A minibinder at the surface of RimM

The starting design was a 76-residue minibinder that rested two helices and a long tail against ribosome maturation factor RimM from Bacteroidota. All structures and binding effects described here were computed, not measured.

Target sequence: MNKADCFHLGYIAKLHGFKGGVSLFLDVTNPEDYRGLDAIFIDINNHLTPFFIDSMRLNARGFAILKLEGVDDENTAKKILRKDVYLPAEILPELDGIQFYDHEVVGFKVIDERFGEVGEMQQVIDLKVNPLLQIDKDGIEILVPLIEGVIKKVDRDKKELHILAPEGLIELYLG

Starting binder: QSEEEKKEKEMIKELKELMNEVKEINAKVERLSDSKKKEKRELKKEYRSILKEMIRIERAFNGGRSSKGSVKITNV

Predicted complex (target, then binder):
């Protein structure tokens, strides 16, 4: 499995019990979307190694207690501790309307209804309370909080993200 | 386990407080008349500074790990 075809799901945060259980931190917006996973890919020495899931228990904080096939004792579990976990990007459901995945909009042109063209989408910063859009315009970093009503349109065909930022915010960065 | 959960709750509480400050500043800017441009600029600088602090807090909690996972954005 090539990393270029995967997205980062999270990492093995800690051990759970003495029979090889592990705690996976799901570094994603809605961990509930991943409750029925059959397998994960763990990055071990720059190789994505598949691990099949025997059981999974998700808590409200985005941690999943996993029992992985072939990981049956503490020593084996220690070998995957703190390793990064990936999934194939193709398993993600397609989103529509103004819903989008953070990685989906990287590189999109950002257009504000008041200001016009703002810049290019660099990343979405997930702050757990409100995401921020990080936009680049000729080396200038522009941060726009995703408060209710900010996202107006996601144009996947034109690769444009249409927004309405708080009044005057973009002008602070760009004049 | 319990210590990690406690630290995360403290981080989320701090981020919520900072986001409330951001919202309050934006509301103040909207209430100021257009003739108070200097006051608006100072409030927007504070707003930007708070956003950068929120990023710093989130990054410090994650221990420098990338957060470029699949994040579903549903803000409407």
């Amino acid at each position: 499995m090539n990393k270029a075809d995967c997205f980062h799901l999270g990492y093995i945060a800690k051990l759970h019990g003495f029979k090889g259980g592990v705690s996976l931190f799901l570094d994603v917006t809605n961990p509930e979307d991943y409750r029925g996973l059959d397998a994960i890919f763990i990055d071990i020495n720059n190789h994505l190694t598949p691990f099949f899931i025997d059981s999974m228990r998700l808590n409200a904080r985005g941690f999943a207690i996993l029992k992985l096939e072939g990981v049956d004792d503490e020593n084996t579990a220690k070998k995957i501790l703190r390793k990064d976990v990936y999934l194939p990007a193709e398993i993600l459901p397609e989103l529509d309307g103004i819903q989008f995945y953070d990685h989906e909009v990287v590189g999109f042109k950002v257009i504000d209804e008041r200001f016009g063209e703002v810049g290019e989408m660099q990343q979405v910063i997930d702050l757990k309370v409100n995401p921020l859009l990080q936009i680049d315009k000729d080396g200038i970093e522009i941060l726009v909080p995703l408060i209710e009503g900010v996202i107006k349109k996601v144009d996947r065909d034109k690769k444009e993200l249409h927004i309405l930022a708080p009044e005057g915010l973009i002008e602070l960065y760009l004049g | 386990q319990s210590e990690e959960e406690k630290k995360e709750k403290e981080m989320i509480k701090e981020l919520k407080e900072l986001m409330n400050e951001v919202k309050e500043i934006n509301a103040k800017v909207e209430r100021l008349s257009d003739s108070k441009k200097k006051e608006k600029r100072e409030l927007k600088k504070e707003y930007r500074s708070i956003l950068k602090e929120m990023i710093r807090i989130e990054r410090a909690f994650n221990g420098g790990r990338s957060s470029k996972g699949s994040v579903k954005i549903t803000n409407v």

The binder's first helix ran along target Lys128, Val129 and Asn130. Its second helix set Tyr47, Leu51 and Ile55 on a nonpolar patch that included target Leu132, Leu143 and Pro145. In the tail, binder Ser70, Val71 and Ile73 made backbone hydrogen bonds with target His8, Asp102 and Phe100, respectively. Each step was compared with the best variant so far, called the working design.

1. Changing binder leucine 51 to proline and glycine 69 to lysine lowered the predicted affinity. No reliable pose emerged. Leu51 had covered target Leu132, Leu143 and Pro145, and proline tends to break helices, but the effects of the two replacements were not separated.

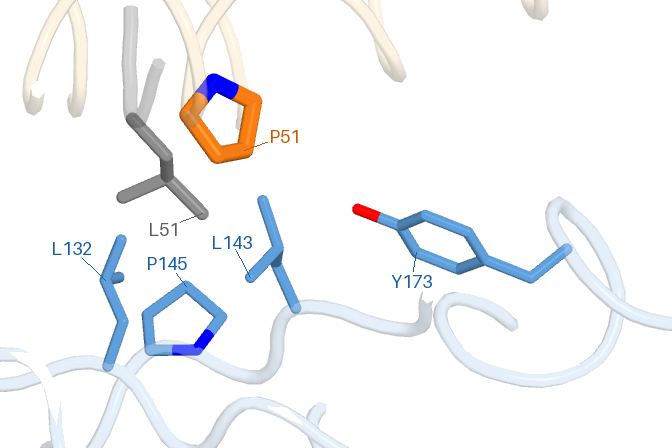
Leucine 51 to proline, with the old side chain in gray, the new one in orange, and target Leu132, Leu143, Pro145 and Tyr173 in blue. Throughout, dashed lines are the polar contacts of just the one model drawn; a bond that most other predictions lack is treated as absent in the text.

2. Leucine 15 to arginine, lysine 44 to isoleucine and leucine 51 to alanine, when placed in the working design, shifted predicted binding unfavorably. The variant could not be positioned with confidence. Both leucines had touched nonpolar target side chains, so lost packing was a plausible cause.

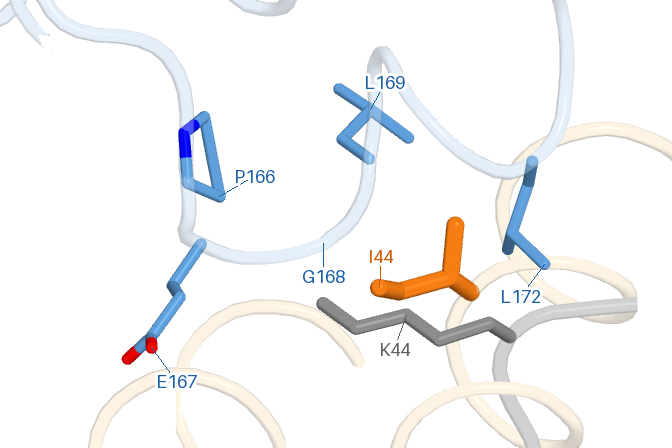
Lysine 44 to isoleucine, near target Glu167, Leu169 and Leu172.

3. For binder lysine 72 to tyrosine, the prediction was a loss of affinity. The lysine had lain against target Thr29, Leu95 and Tyr101. A bulky ring may have fitted poorly there, although the pose was too uncertain to tell.

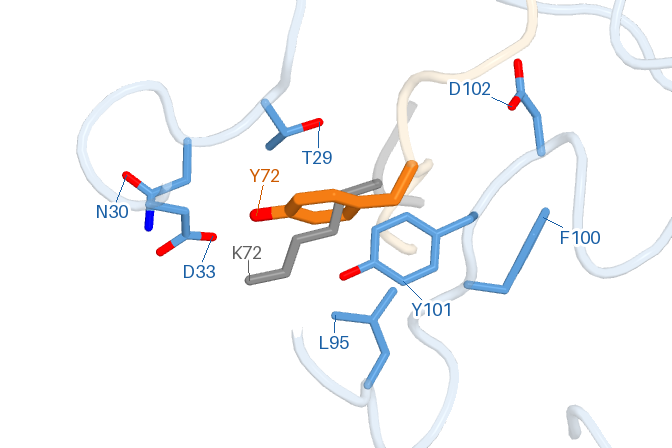
Lysine 72 to tyrosine, near target Thr29, Leu95 and Tyr101.

4. Upon changing binder glutamate 5 to asparagine, isoleucine 12 to leucine and lysine 72 to arginine, the complex was predicted to form less readily. The first two positions had only grazed the target, which cast suspicion on the third, but there was no dependable pose to check.

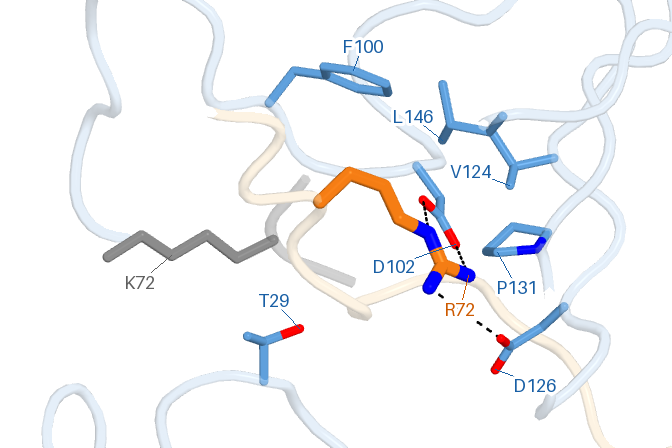
Lysine 72 to arginine, near target Phe100, Asp102 and Asp126.

5. With binder arginine 48 to glutamate, isoleucine 55 to alanine and isoleucine 73 to valine, computed binding weakened. All three original residues had packed against the target, so reversing one charge and shortening two nonpolar side chains may have loosened the fit. The new contacts were unresolved, and the start remained the working design.

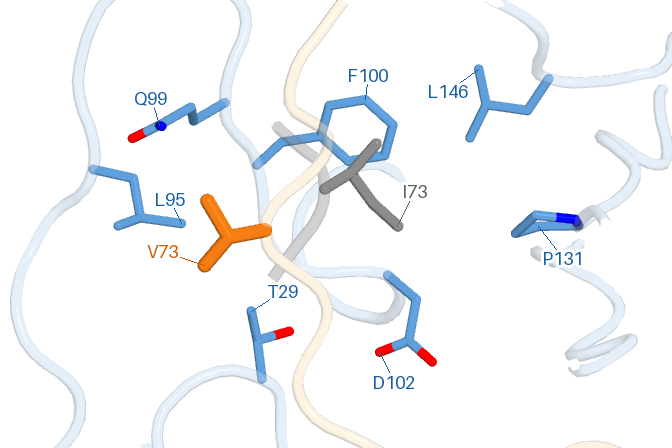
Isoleucine 73 to valine, near target Phe100, Pro131 and Leu146.

6. Changing binder glutamate 4 to leucine and valine 71 to alanine greatly raised the predicted affinity. Position 4 made no lasting contact in either form, but the tail slid by one residue. Ala71 settled on target Phe7 and Leu92, where binder Ser70 had been. Binder Lys72 took over the backbone pairing with target Asp102 and formed salt bridges to target Asp27 and Asp126, while binder Ile73 moved onto target Thr29, Leu95 and Tyr101. The small alanine probably favored this register, although it was not tested alone. Both replacements were carried forward.

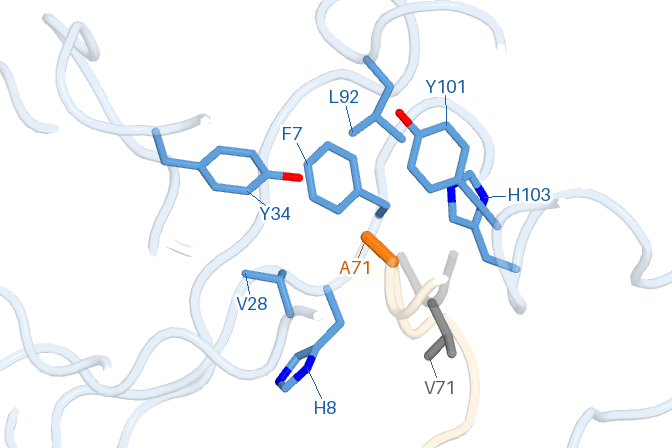
Valine 71 to alanine, near target Phe7, His8 and Leu92.

7. Alanine 71 to valine and isoleucine 73 to histidine, placed in the working design, moved predicted binding in an unfavorable direction. The tail slipped back: Val71 paired with target Asp102, His73 paired with target Phe100, and binder Lys72 lost its salt bridge to target Asp27. This supported the idea that the tail's register mattered.

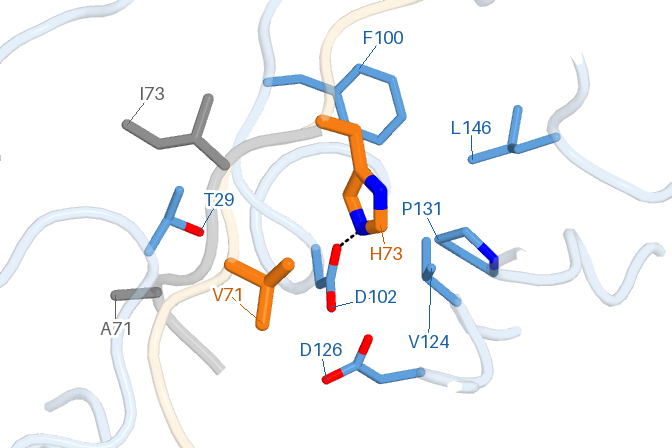
Isoleucine 73 to histidine and alanine 71 to valine, near target Phe100, Asp102 and Pro131.

8. For binder glutamate 8 to aspartate, the computed outcome was lower affinity. Glu8, on the first helix, had formed a salt bridge with target Lys128. Aspartate kept the charge but, one carbon shorter, apparently could not reach. Binder Glu58 also lost its hydrogen bond to that lysine's backbone.

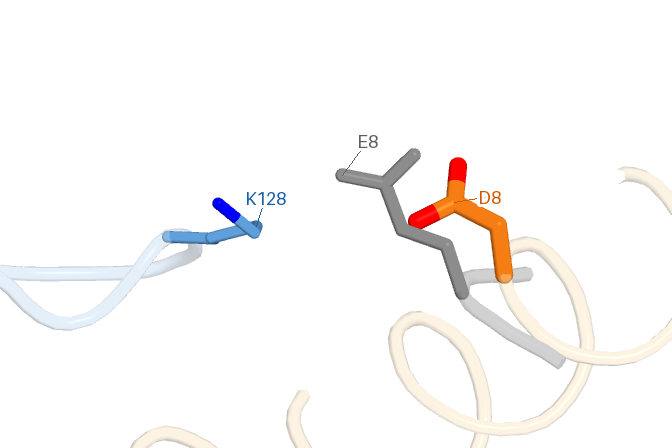
Glutamate 8 to aspartate, with target Lys128.

9. After binder methionine 11 was changed to glutamate and valine 76 to methionine, the complex was expected to form about as readily. Glu11 gained a salt bridge to target Lys128 as binder Glu8 lost its own, perhaps an even trade. Met76, at the tail's tip, reached target Thr29. Neither replacement was kept.

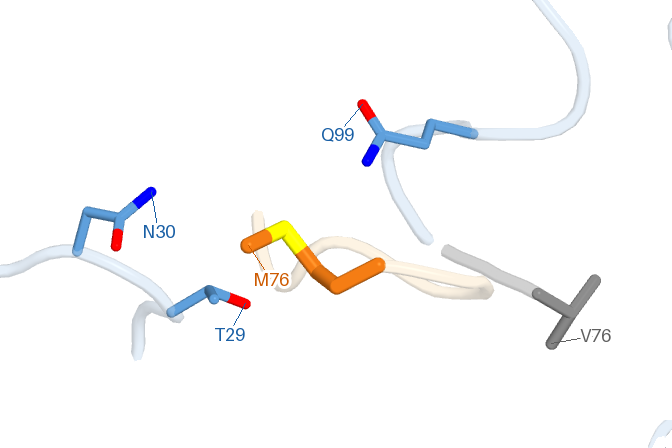
Valine 76 to methionine, near target Thr29, Asn30 and Gln99, with the old binder laid onto the new pose.

10. Changing binder isoleucine 73 to leucine reduced the predicted affinity. Leucine touched the same target residues, Thr29, Leu95 and Tyr101, and kept the backbone hydrogen bond. The contacts did not explain the loss.

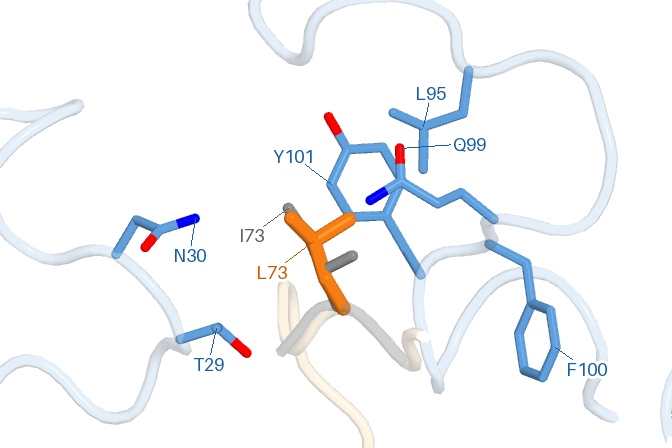
Isoleucine 73 to leucine, near target Thr29, Leu95 and Tyr101.

11. Lysine 72 to proline in the working design shifted modelled binding for the worse. Proline has neither a positive charge for target Asp27 and Asp126 nor a backbone NH to donate. It lay on target Leu95 and Tyr101 instead, without the salt bridges or the pairing to target Asp102, which likely accounted for the decline.

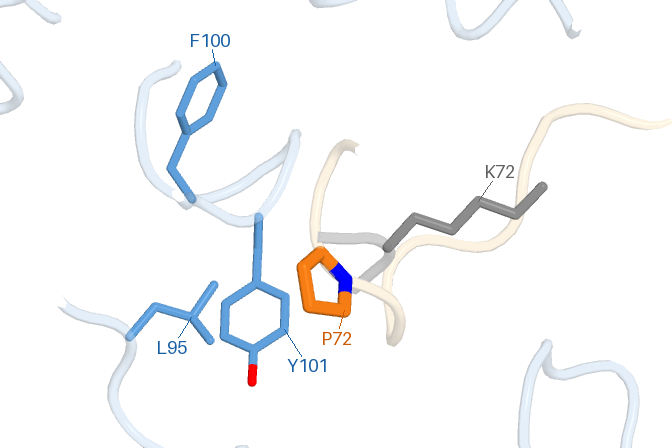
Lysine 72 to proline, near target Leu95, Phe100 and Tyr101, with the old binder overlaid on the new pose.

12. For binder lysine 44 to leucine, the prediction was a large gain of affinity. On the second helix, the lysine had leaned on target Leu172 and Tyr173. Leucine lay against target Pro166, Gly168 and Leu169, a largely nonpolar surface that presumably suited an uncharged side chain. Binder Lys23 also gained a hydrogen bond to target Asn130, though binder Glu8 lost its salt bridge. Isoleucine here in step 2 had come with two other changes and so was no fair comparison. Leu44 joined the working design.

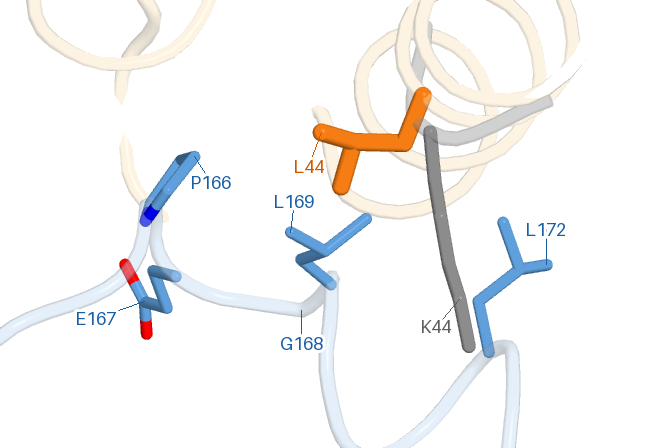
Lysine 44 to leucine, near target Pro166, Gly168 and Leu169, with the old binder laid onto the new pose.

13. With binder lysine 16 to tyrosine and arginine 48 to isoleucine, computed binding was essentially unchanged. Tyr16 touched target Val129 as the lysine had, and Ile48 added target Leu169 to its neighbors Leu172 and Tyr173. The two positive charges seemed dispensable, but the working design stayed as it was.

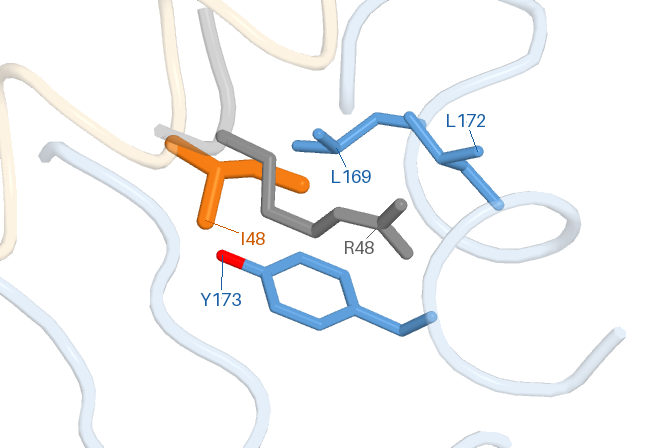
Arginine 48 to isoleucine, near target Leu169, Leu172 and Tyr173.

14. Changing binder leucine 51 to methionine lowered the expected affinity. Methionine still covered target Leu132, Leu143 and Pro145 and also reached target Val144, while binder Leu44 lost touch with target Pro166. The longer side chain may have crowded its surroundings.

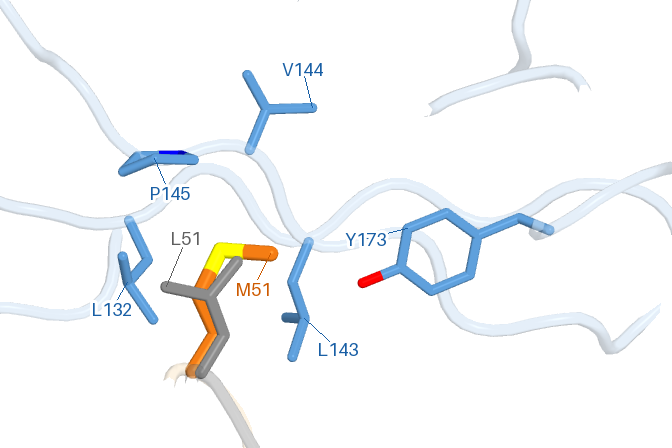
Leucine 51 to methionine, near target Leu132, Leu143, Val144 and Pro145.

15. Leucine 4 to glutamate, tyrosine 47 to valine and leucine 51 to methionine, placed together in the working design, shifted predicted binding favorably. Position 4 still made no steady contact. Val47 gave up the tyrosine's contacts with target Pro145, Pro166 and Leu169, and binder Met51 now extended to that leucine as well as its partners from step 14. Removing the ring may have made room for methionine, although a contribution from Glu4 could not be excluded. All three replacements were carried forward.

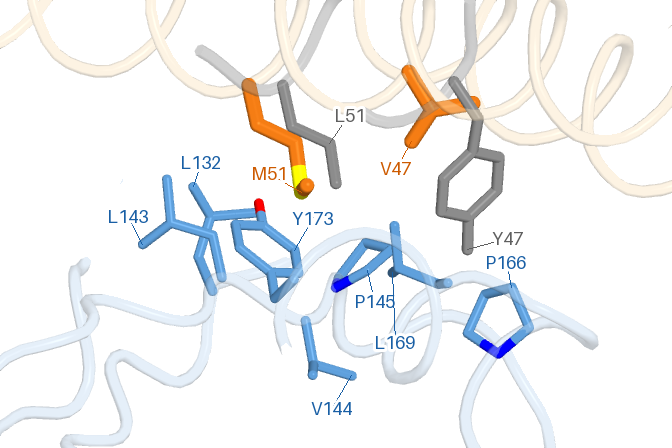
Leucine 51 to methionine and tyrosine 47 to valine, near target Leu143, Pro145, Pro166 and Leu169.

16. Upon changing binder glutamate 5 to glutamine and glutamate 58 to methionine, the complex was predicted to form about as readily as before. Gln5 stayed against target Arg61 without the salt bridge, while Met58 kept target Leu127 and added target Lys128. The effects may have been small or offsetting, and neither replacement was retained.

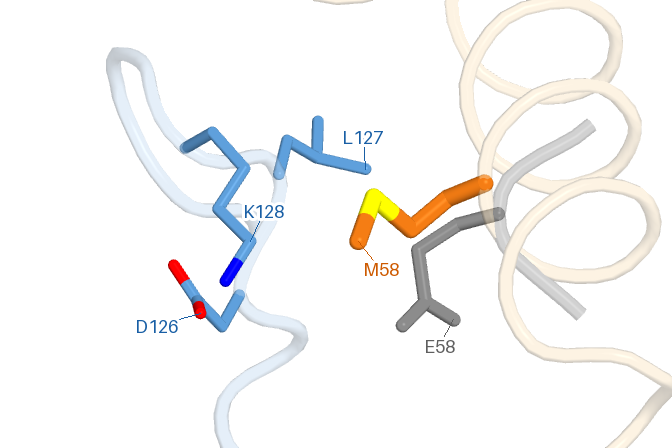
Glutamate 58 to methionine, near target Asp126, Leu127 and Lys128.

17. With binder asparagine 26 to phenylalanine, modelled binding stayed about level. From the first helix, the ring kept target Ile147 and Pro166 and added target Pro145 and Leu169. Binder Val22 and Leu44 lost those last two contacts, suggesting that the ring merely displaced its neighbors. It was not kept.

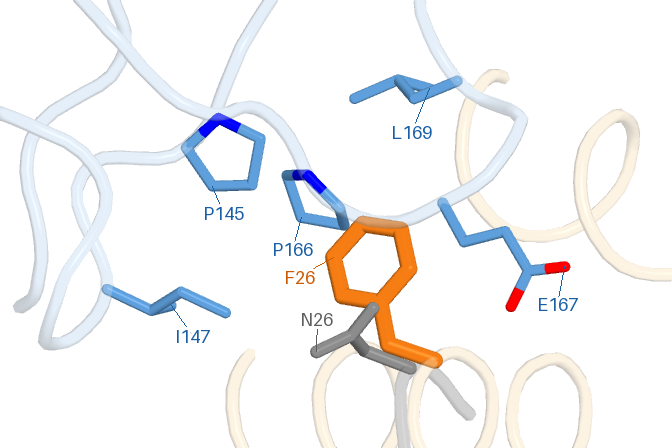
Asparagine 26 to phenylalanine, near target Pro145, Ile147, Pro166 and Leu169.

18. For binder asparagine 26 to alanine, lysine 68 to serine and serine 70 to glycine, the prediction was no clear change in affinity. Ala26 held target Pro166 but lost Ile147, and Ser68 only brushed target Gln123, where the lysine had packed. Gly70 traded its backbone bond with target His103 for one with target His8, previously paired with binder Gly69. This stretch seemed adaptable, and the working design stood.

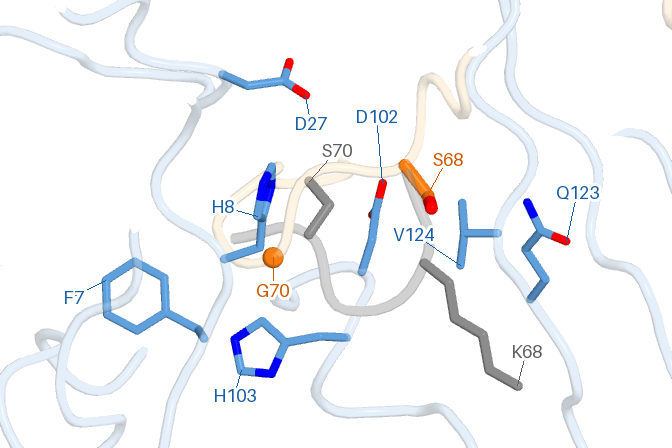
Serine 70 to glycine and lysine 68 to serine, near target His8, His103 and Gln123.

The best design overall came from step 15 and was predicted to bind far better than the start, with a confidently modelled interface. Its net replacements were lysine 44 to leucine, tyrosine 47 to valine, leucine 51 to methionine and valine 71 to alanine.

Final binder: QSEEEKKEKEMIKELKELMNEVKEINAKVERLSDSKKKEKRELLKEVRSIMKEMIRIERAFNGGRSSKGSAKITNV

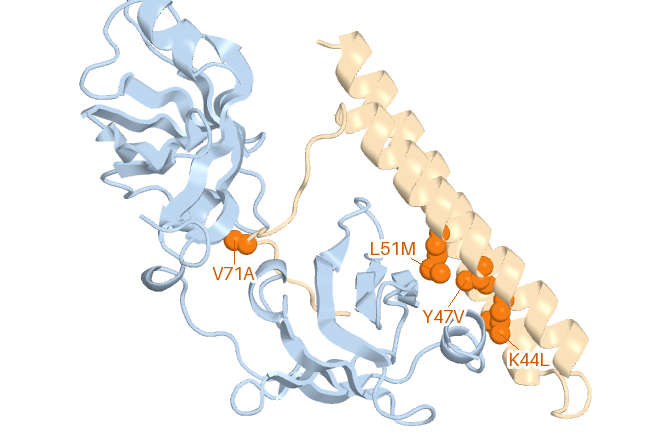
The whole final complex, with the target in pale blue, the binder in pale orange, and the side chains that differ from the start as orange spheres.

Against this target, the predictions favored a nonpolar face on the binder's second helix: Leu44 on target Gly168 and Leu169, and positions 51 and 55 over target Leu132 and Leu143. Methionine at 51 was favored only in the combination that included the smaller Val47. In the tail, they favored a small Ala71 on target Phe7 and Leu92, a positive Lys72 between target Asp27 and Asp126, and a branched Ile73 on target Thr29, Leu95 and Tyr101, all held by backbone hydrogen bonds along the tail.

The predictions went against variants with proline at binder position 51 or 72, with any tested substitute for Lys72 or Ile73, or with an acid at position 8 too short to reach target Lys128. Extra nonpolar contact at binder positions 26, 48 and 58 brought no computed advantage.